Designing an antibody Fv against acetone carboxylase

The site on acetone carboxylase poses a mixed chemical problem. Its loops and strands present basic side chains and exposed backbone, which need polar partners, close beside aromatic and aliphatic groups that must shed water to pack. An antibody Fv has to accommodate all of them. The structures and binding outcomes described here are computed predictions, not measurements.

Target sequence, possibly a single domain of the enzyme: MTAPVCSRAGCRDAATWLVRWRNPRIHSADRRKVWSACDAHVGYLRDYLAARDFPVEVVAYESGVAS

Starting Fv: VH: QVQLVQSGAEVKKPGSSVKVSCKASGGTSRDLSIGWVRQAPGQGLEWVGSVSIYSGTTNYARKFQGRVTITADKSSNIAYMELTSLRFEDTAVYYCARQHNTPPGIVKNDYDDLVDVWGQGTTVTVSS VL: QSALTQPPSASGSPGQSVTISCTGTYNDIGGGASVSWYQQHAGKVPKLMIFEDDERPSGVPDRFSGSKSGNTASLTVSGLQAEDEADYYCSSLDISTRSLVFGGGTKLTVL

Structure prediction before any mutation:
């Protein structure tokens, strides 16, 4: 299974990370949105969400764990 | 729970300006954005623009570009919408609402922008 | 003219189901922008009923549901009650301008 493409705008690299998050202002505690990220952008995407006080968890992308 | 309270009704002459305020309270946060939506009598909803309270970043609907200025005072959590060169067709109820955005240029294909909490509305009447 | 097209009216009897459509273009719904639905009773402020195509905010009954396929979103109100009589607006993002847009509204009558 081919890894998803990094979610960062303009990026075409394969993702090696999943960025799981929610906006607590509108989403229930069980809701999880997922961005995928390459090594170059995982920190940027996580920090973007964290700066907004959104719960965020970064996990490694592995075969059989899809977004 | 965020609540939005707007300034009172206004009666204005054509060619003048109006400035409506919107105070946010109760559960506000640093990512607070306020959108402005108007509704002319018997008509539908029309988005005017928005401001991020803490950054001051604005976005205006193209129809209003050049006539609208939306500002914010982050110390008091008040947003303002000023509309200039008023015309009779600007007669409407002007709502503020909490707006949720994904800022442009962050990720591809994430377009979940919406408004959820509404102020009570401010009636602006433009008449001679 | 509204960016999103809704039928101007819809009706149903108590206990029935009614579906209201909202059709956009490639610049909004068809481009992948999610859809929100708002209920507005006469003389009242709008209320968010559905967001992200099919999510309900806390306090909205599960008889309100949303769906989306292609350029078209739908709001379905099942178990219709007299209190559901209101105007309903869809909304989405115009991706090219990053402006929120609304449909023209649908007046729902409960017979």
């Amino acid at each position: 299974m081919t890894a998803p493409v990094c979610s960062r705008a303009g990026c075409r690299d394969a993702a090696t990370w999943l960025v799981r998050w929610r906006n607590p202002r509108i989403h229930s505690a069980d809701r999880r949105k997922v961005w995928s990220a390459c090594d170059a952008h995982v920190g940027y995407l996580r920090d973007y969400l964290a700066a907004r006080d959104f719960p965020v968890e970064v996990v490694a992308y592995e075969s059989g764990v899809a977004s | 729970q965020v609540q939005l309270v707007q300034s009172g009704a206004e009666v204005k002459k054509p060619g003048s300006s109006v400035k409506v305020s919107c105070k946010a309270s109760g559960g506000t946060s640093r990512d607070l954005s306020i959108g402005w939506v108007r509704q002319a009598p018997g008509q539908g909803l029309e988005w005017v623009g928005s401001v991020s309270i803490y950054s001051g970043t604005t976005n205006y609907a193209r129809k209003f570009q050049g006539r609208v200025t939306i500002t914010a005072d982050k110390s008091s959590n008040i947003a303002y919408m000023e509309l200039t060169s008023l015309r009779f067709e600007d007669t409407a109820v002007y709502y503020c609402a909490r707006q949720h955005n994904t800022p442009p240029g962050i990720v591809k294909n994430d377009y979940d922008d919406l408004v959820d909490v509404w102020g009570q509305g401010t009636t602006v009447t433009v008449s001679s | 003219q509204s960016a999103l097209t809704q039928p101007p009216s819809a009706s149903g009897s108590p206990g029935q189901s009614v579906t209201i459509s909202c059709t956009g273009t490639y610049n909004d719904i068809g481009g992948g922008a999610s859809v929100s639905w708002y209920q507005q009773h006469a003389g009242k402020v709008p209320k968010l009923m559905i967001f992200e195509d099919d999510e309900r905010p806390s306090g909205v009954p599960d008889r309100f549901s949303g769906s989306k396929s292609g350029n078209t979103a739908s709001l379905t109100v099942s178990g219709l009650q007299a209190e559901d009589e209101a105007d309903y607006y869809c909304s989405s993002l115009d991706i090219s301008t990053r402006s929120l847009v609304f449909g023209g509204g649908t007046k729902l009558t409960v017979l």

Heavy- and light-chain residues carry the prefixes H: and L:, and target residues carry none. Numbering is sequential along each chain and follows no antibody scheme. Each step mutates the template, the best design so far, and is compared with it.

Initially, CDR-H3 runs along the target's C6–C11 loop and reaches W35, K33 and the helical residues Y44 and Y48. CDR-H1 meets R25, while the light chain covers I26, H27 and R31.

1. With H:P103->Y in CDR-H3 and L:E52->L in CDR-L2, predicted affinity decreases. The tyrosine extends the proline's contact with Y48 to W21, W35, R52 and F54. The leucine, however, only packs on H27 and R31, whereas the glutamate hydrogen-bonds to H27 and forms salt bridges with R31 and K33. Removing an acid from this basic patch may cost more than the added packing repays.

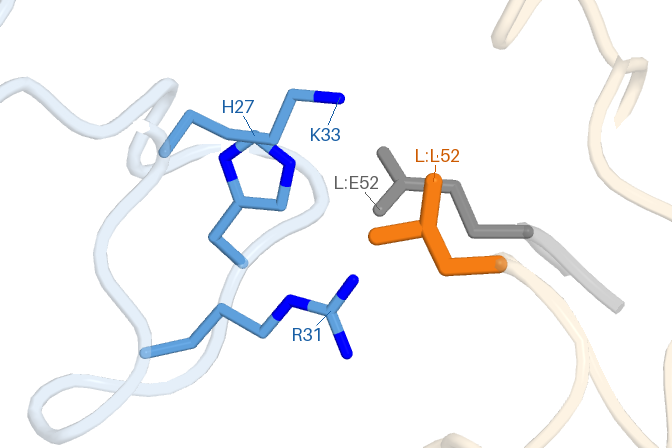
L:E52->L beside H27, R31 and K33, with the old side chain in gray, the new one in orange and the target in blue. Throughout, dashed lines are the polar contacts of just the one model drawn; the text follows the consensus of the predictions, so the two can differ.

2. Combining H:S29->T in CDR-H1 with H:R98->Y at the base of CDR-H3 decreases predicted affinity. The tyrosine packs against and hydrogen-bonds to R25, which the arginine only grazes. The threonine loses the serine's hydrogen bond to R25, H:D31 moves its salt bridge from R25 to R52, and H:I106 leaves Y44. Neither mutation can be singled out as the cause.

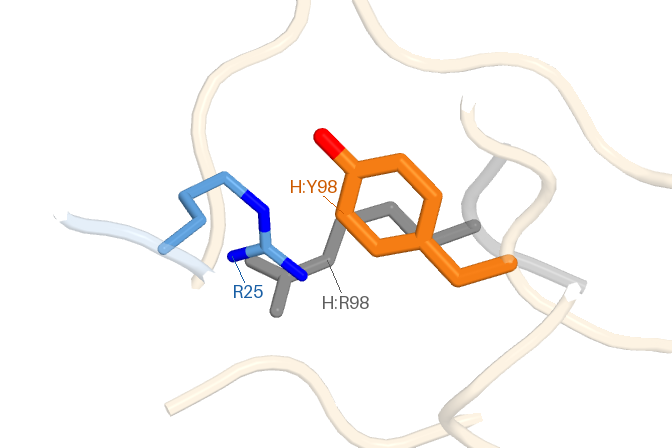
H:R98->Y next to the target's R25.

3. Predicted affinity decreases under H:D31->W in CDR-H1 and H:V107->Y in CDR-H3. The tryptophan trades the salt bridge with R25 for packing on A51 and R52 and a hydrogen bond to the A51 backbone. The tyrosine touches S7 and W35, as the valine does. Lost charge pairing or excess bulk could be responsible.

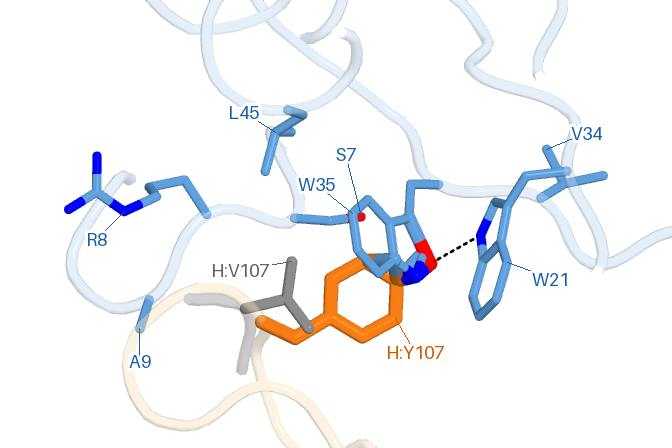
H:V107->Y among S7, W21, W35 and L45.

4. The pair H:D31->E and H:D112->G decreases predicted affinity. The longer acid keeps the salt bridge with R25, but glycine in CDR-H3 gives up the one with K33. That loss, perhaps together with a more flexible loop, is the likelier explanation.

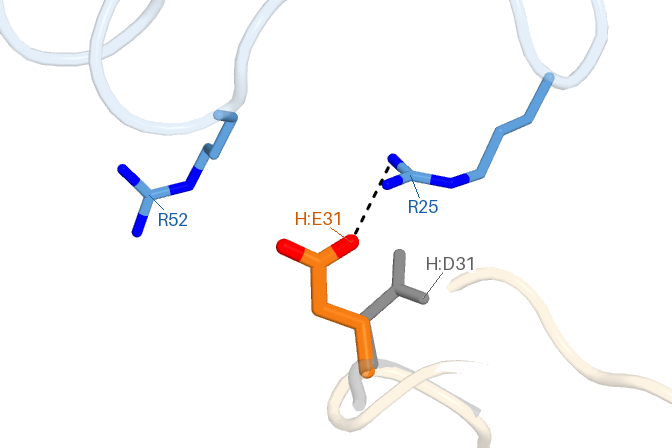
H:D31->E near R25 and R52, with the old binder laid onto the new pose.

5. H:P103->Y alone leaves predicted affinity about unchanged, and the template is retained. Here the tyrosine merely brushes Y48, so its broad packing in step 1 is not reproduced. Its neutrality suggests that L:E52->L drives the decrease in that step.

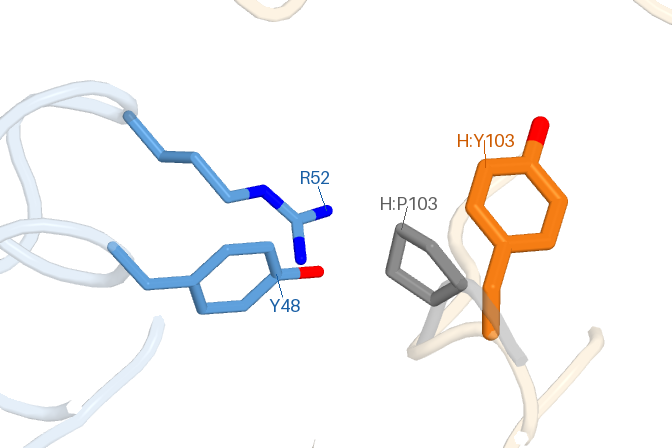
H:P103->Y with Y48 and R52.

6. Shortening an acid by L:E52->D decreases predicted affinity. Aspartate keeps the hydrogen bond to H27 and the salt bridges with R31 and K33, but no longer packs on H27; elsewhere, H:S29 releases R25. Taken with the leucine variant, this suggests that the position benefits from glutamate's reach as well as its charge.

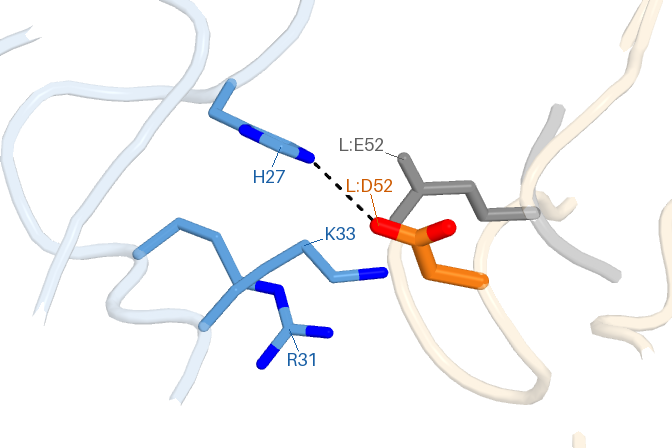
L:E52->D facing H27, R31 and K33.

7. When H:H100->Y and H:G105->P enter CDR-H3 together, predicted affinity decreases. The tyrosine packs on R25 and I26, which the histidine scarcely reaches, but the backbone hydrogen bond from position 105 to R8 disappears. Proline lacks an amide hydrogen and restricts the backbone, making it the more plausible cause, though it is not tested alone.

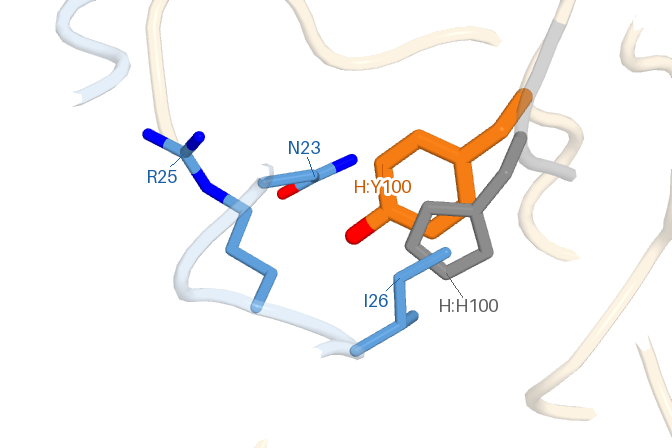
H:H100->Y alongside N23, R25 and I26.

8. H:V107->I adds a single methylene group, and predicted affinity decreases. Isoleucine packs on S7 and W35 just as valine does, and H:K108 even gains contact with R8. The contacts do not explain the result, though the space may be too tight for a larger residue.

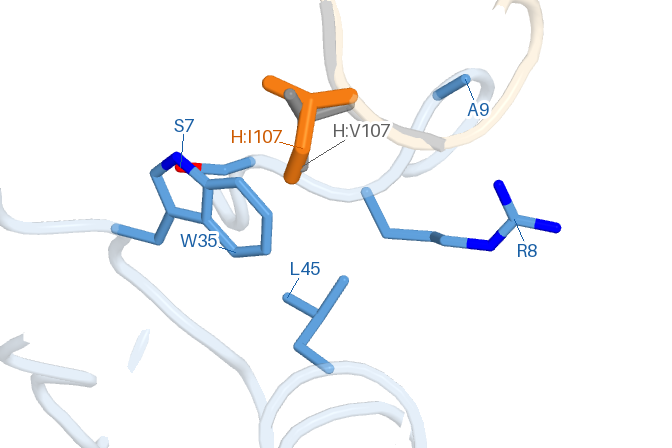
H:V107->I amid S7, R8, A9, W35 and L45.

9. For H:V107->H, predicted affinity decreases. The imidazole keeps the packing on S7 and W35 and adds hydrogen bonds to them, but neighbouring H:I106 loses its backbone hydrogen bond to R8. Tyrosine, isoleucine and histidine are all larger than valine, so a size limit fits every variant tried here.

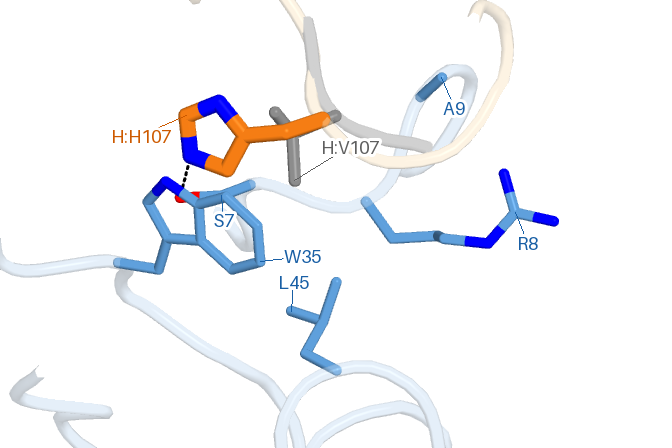
H:V107->H amid S7, R8, A9, W35 and L45.

10. H:G105->E increases predicted affinity and is carried into the template. Unlike proline, glutamate preserves the backbone hydrogen bond to R8. H:T102 now packs on W35, while H:P103 draws back from Y48. The new carboxylate forms no salt bridge, so the benefit may come from a less flexible loop or from general attraction to a basic surface.

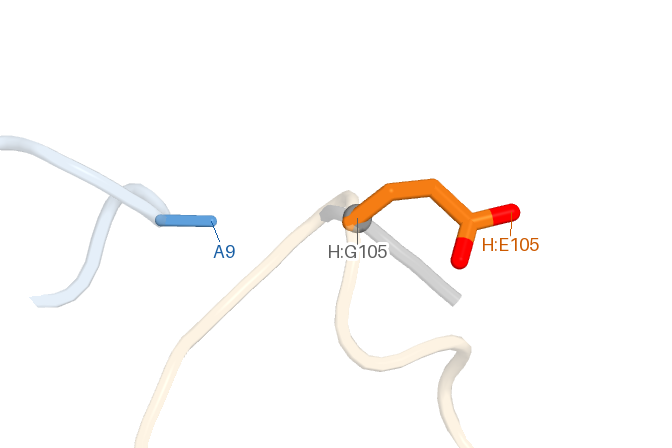
H:G105->E near the target's A9.

11. After H:K108->H in CDR-H3, predicted affinity is essentially unchanged, and the mutation is not kept. Histidine retains the lysine's contacts with S7 and its hydrogen bond to the C6 backbone, loses the bond to C11, and adds packing on A9. H:N109 also engages S7, and H:D112 packs on K33. Gains and losses appear to balance.

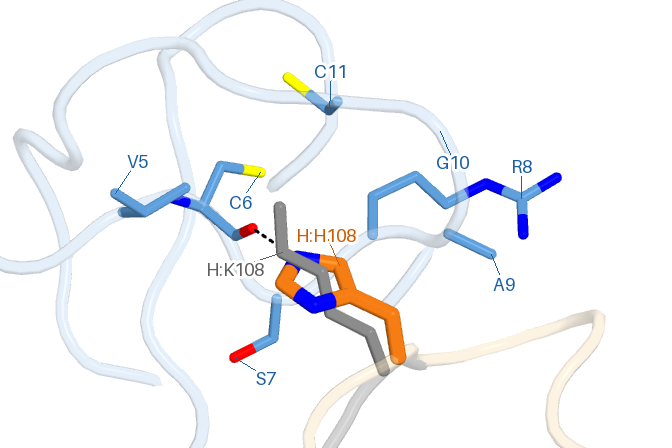
H:K108->H against the loop from V5 to C11.

12. Predicted affinity decreases with H:P103->V. Proline and valine both lie at the fringe of Y48 in this background, and L:F51 loses its packing on H27. Direct contacts at position 103 say little, but the proline ring may help to shape CDR-H3.

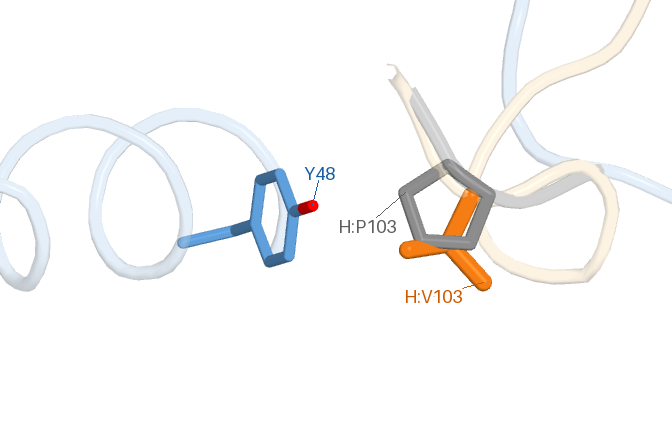
H:P103->V near Y48.

13. H:P103->R decreases predicted affinity. Arginine gives up even the marginal contact with Y48 and finds no lasting partner. A ring, whether proline or the tyrosine tolerated on the earlier template, may suit this aromatic neighbourhood better than an open chain.

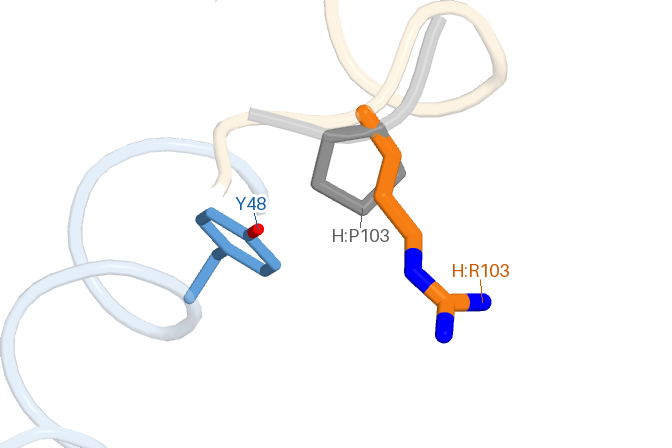
H:P103->R near Y48.

14. H:K108->H returns with H:L114->F, also in CDR-H3; predicted affinity increases, and both join the template. Histidine now hydrogen-bonds to the backbone of C6, S7 and C11 and packs on S7 and A9, while H:N109 again engages S7. Phenylalanine takes over the leucine's packing on I26. CDR-H1 releases R25 as H:D31 pairs with R52. Since the histidine alone is neutral, the gain probably depends on the broader hydrophobic face of phenylalanine, by itself or in combination.

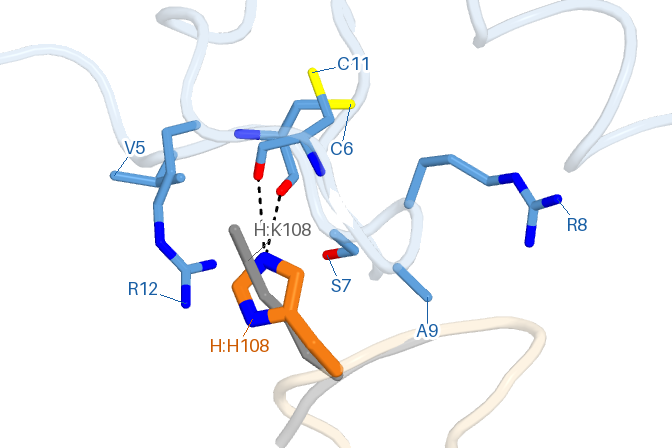
H:K108->H beside C6, S7, A9 and C11.

15. With H:T102->P in CDR-H3, predicted affinity increases and the mutation is adopted. The threonine's packing on W35 is lost, and proline makes no persistent contact with the target. Any benefit is therefore likely to be indirect, with adjacent prolines perhaps holding the loop in its bound shape.

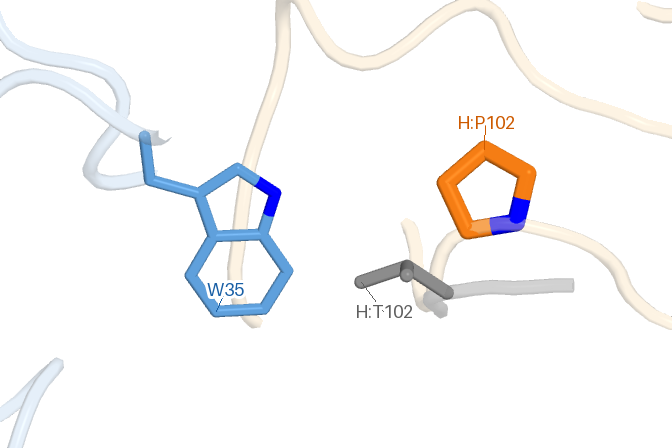
H:T102->P near W35.

The best design combines H:T102->P, H:G105->E, H:K108->H and H:L114->F. Its predicted affinity is far above that of the starting Fv, and its interface is modelled with confidence.

Final Fv: VH: QVQLVQSGAEVKKPGSSVKVSCKASGGTSRDLSIGWVRQAPGQGLEWVGSVSIYSGTTNYARKFQGRVTITADKSSNIAYMELTSLRFEDTAVYYCARQHNPPPEIVHNDYDDFVDVWGQGTTVTVSS VL: QSALTQPPSASGSPGQSVTISCTGTYNDIGGGASVSWYQQHAGKVPKLMIFEDDERPSGVPDRFSGSKSGNTASLTVSGLQAEDEADYYCSSLDISTRSLVFGGGTKLTVL

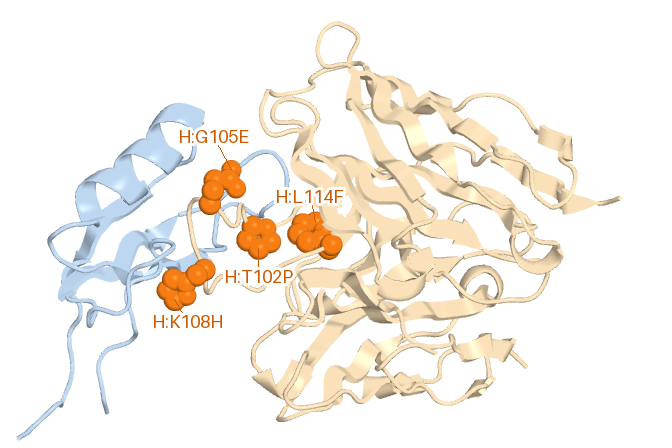
The final complex, with the target in pale blue, the binder in pale orange and the side chains that differ from the start as orange spheres.

The predictions favor a conformationally restrained CDR-H3 whose backbone, at H:E105, H:I106 and H:H108, pairs with the target's S7–A9 segment, supported by H:N109. Hydrophobic side chains need to fit closely: H:P103 on Y48, H:I106 on Y44 and Y48, a small H:V107 on W35, and the aromatic H:F114 and L:F51 on I26. Acids suit the basic rim, with H:D110 and H:D112 at K33 and H:D31 at R52. Glutamates L:E52 and L:E55 serve H27, S28 and R31, although their salt bridges are absent from the final model.

The predictions disfavor enlarging H:V107, shortening L:E52, and placing valine or arginine at H:P103. Evidence from paired mutations also argues against removing the interface acids or putting proline at heavy-chain position 105. Extra contacts alone are a poor guide at this site, where preserving backbone pairing and loop shape appears to matter more.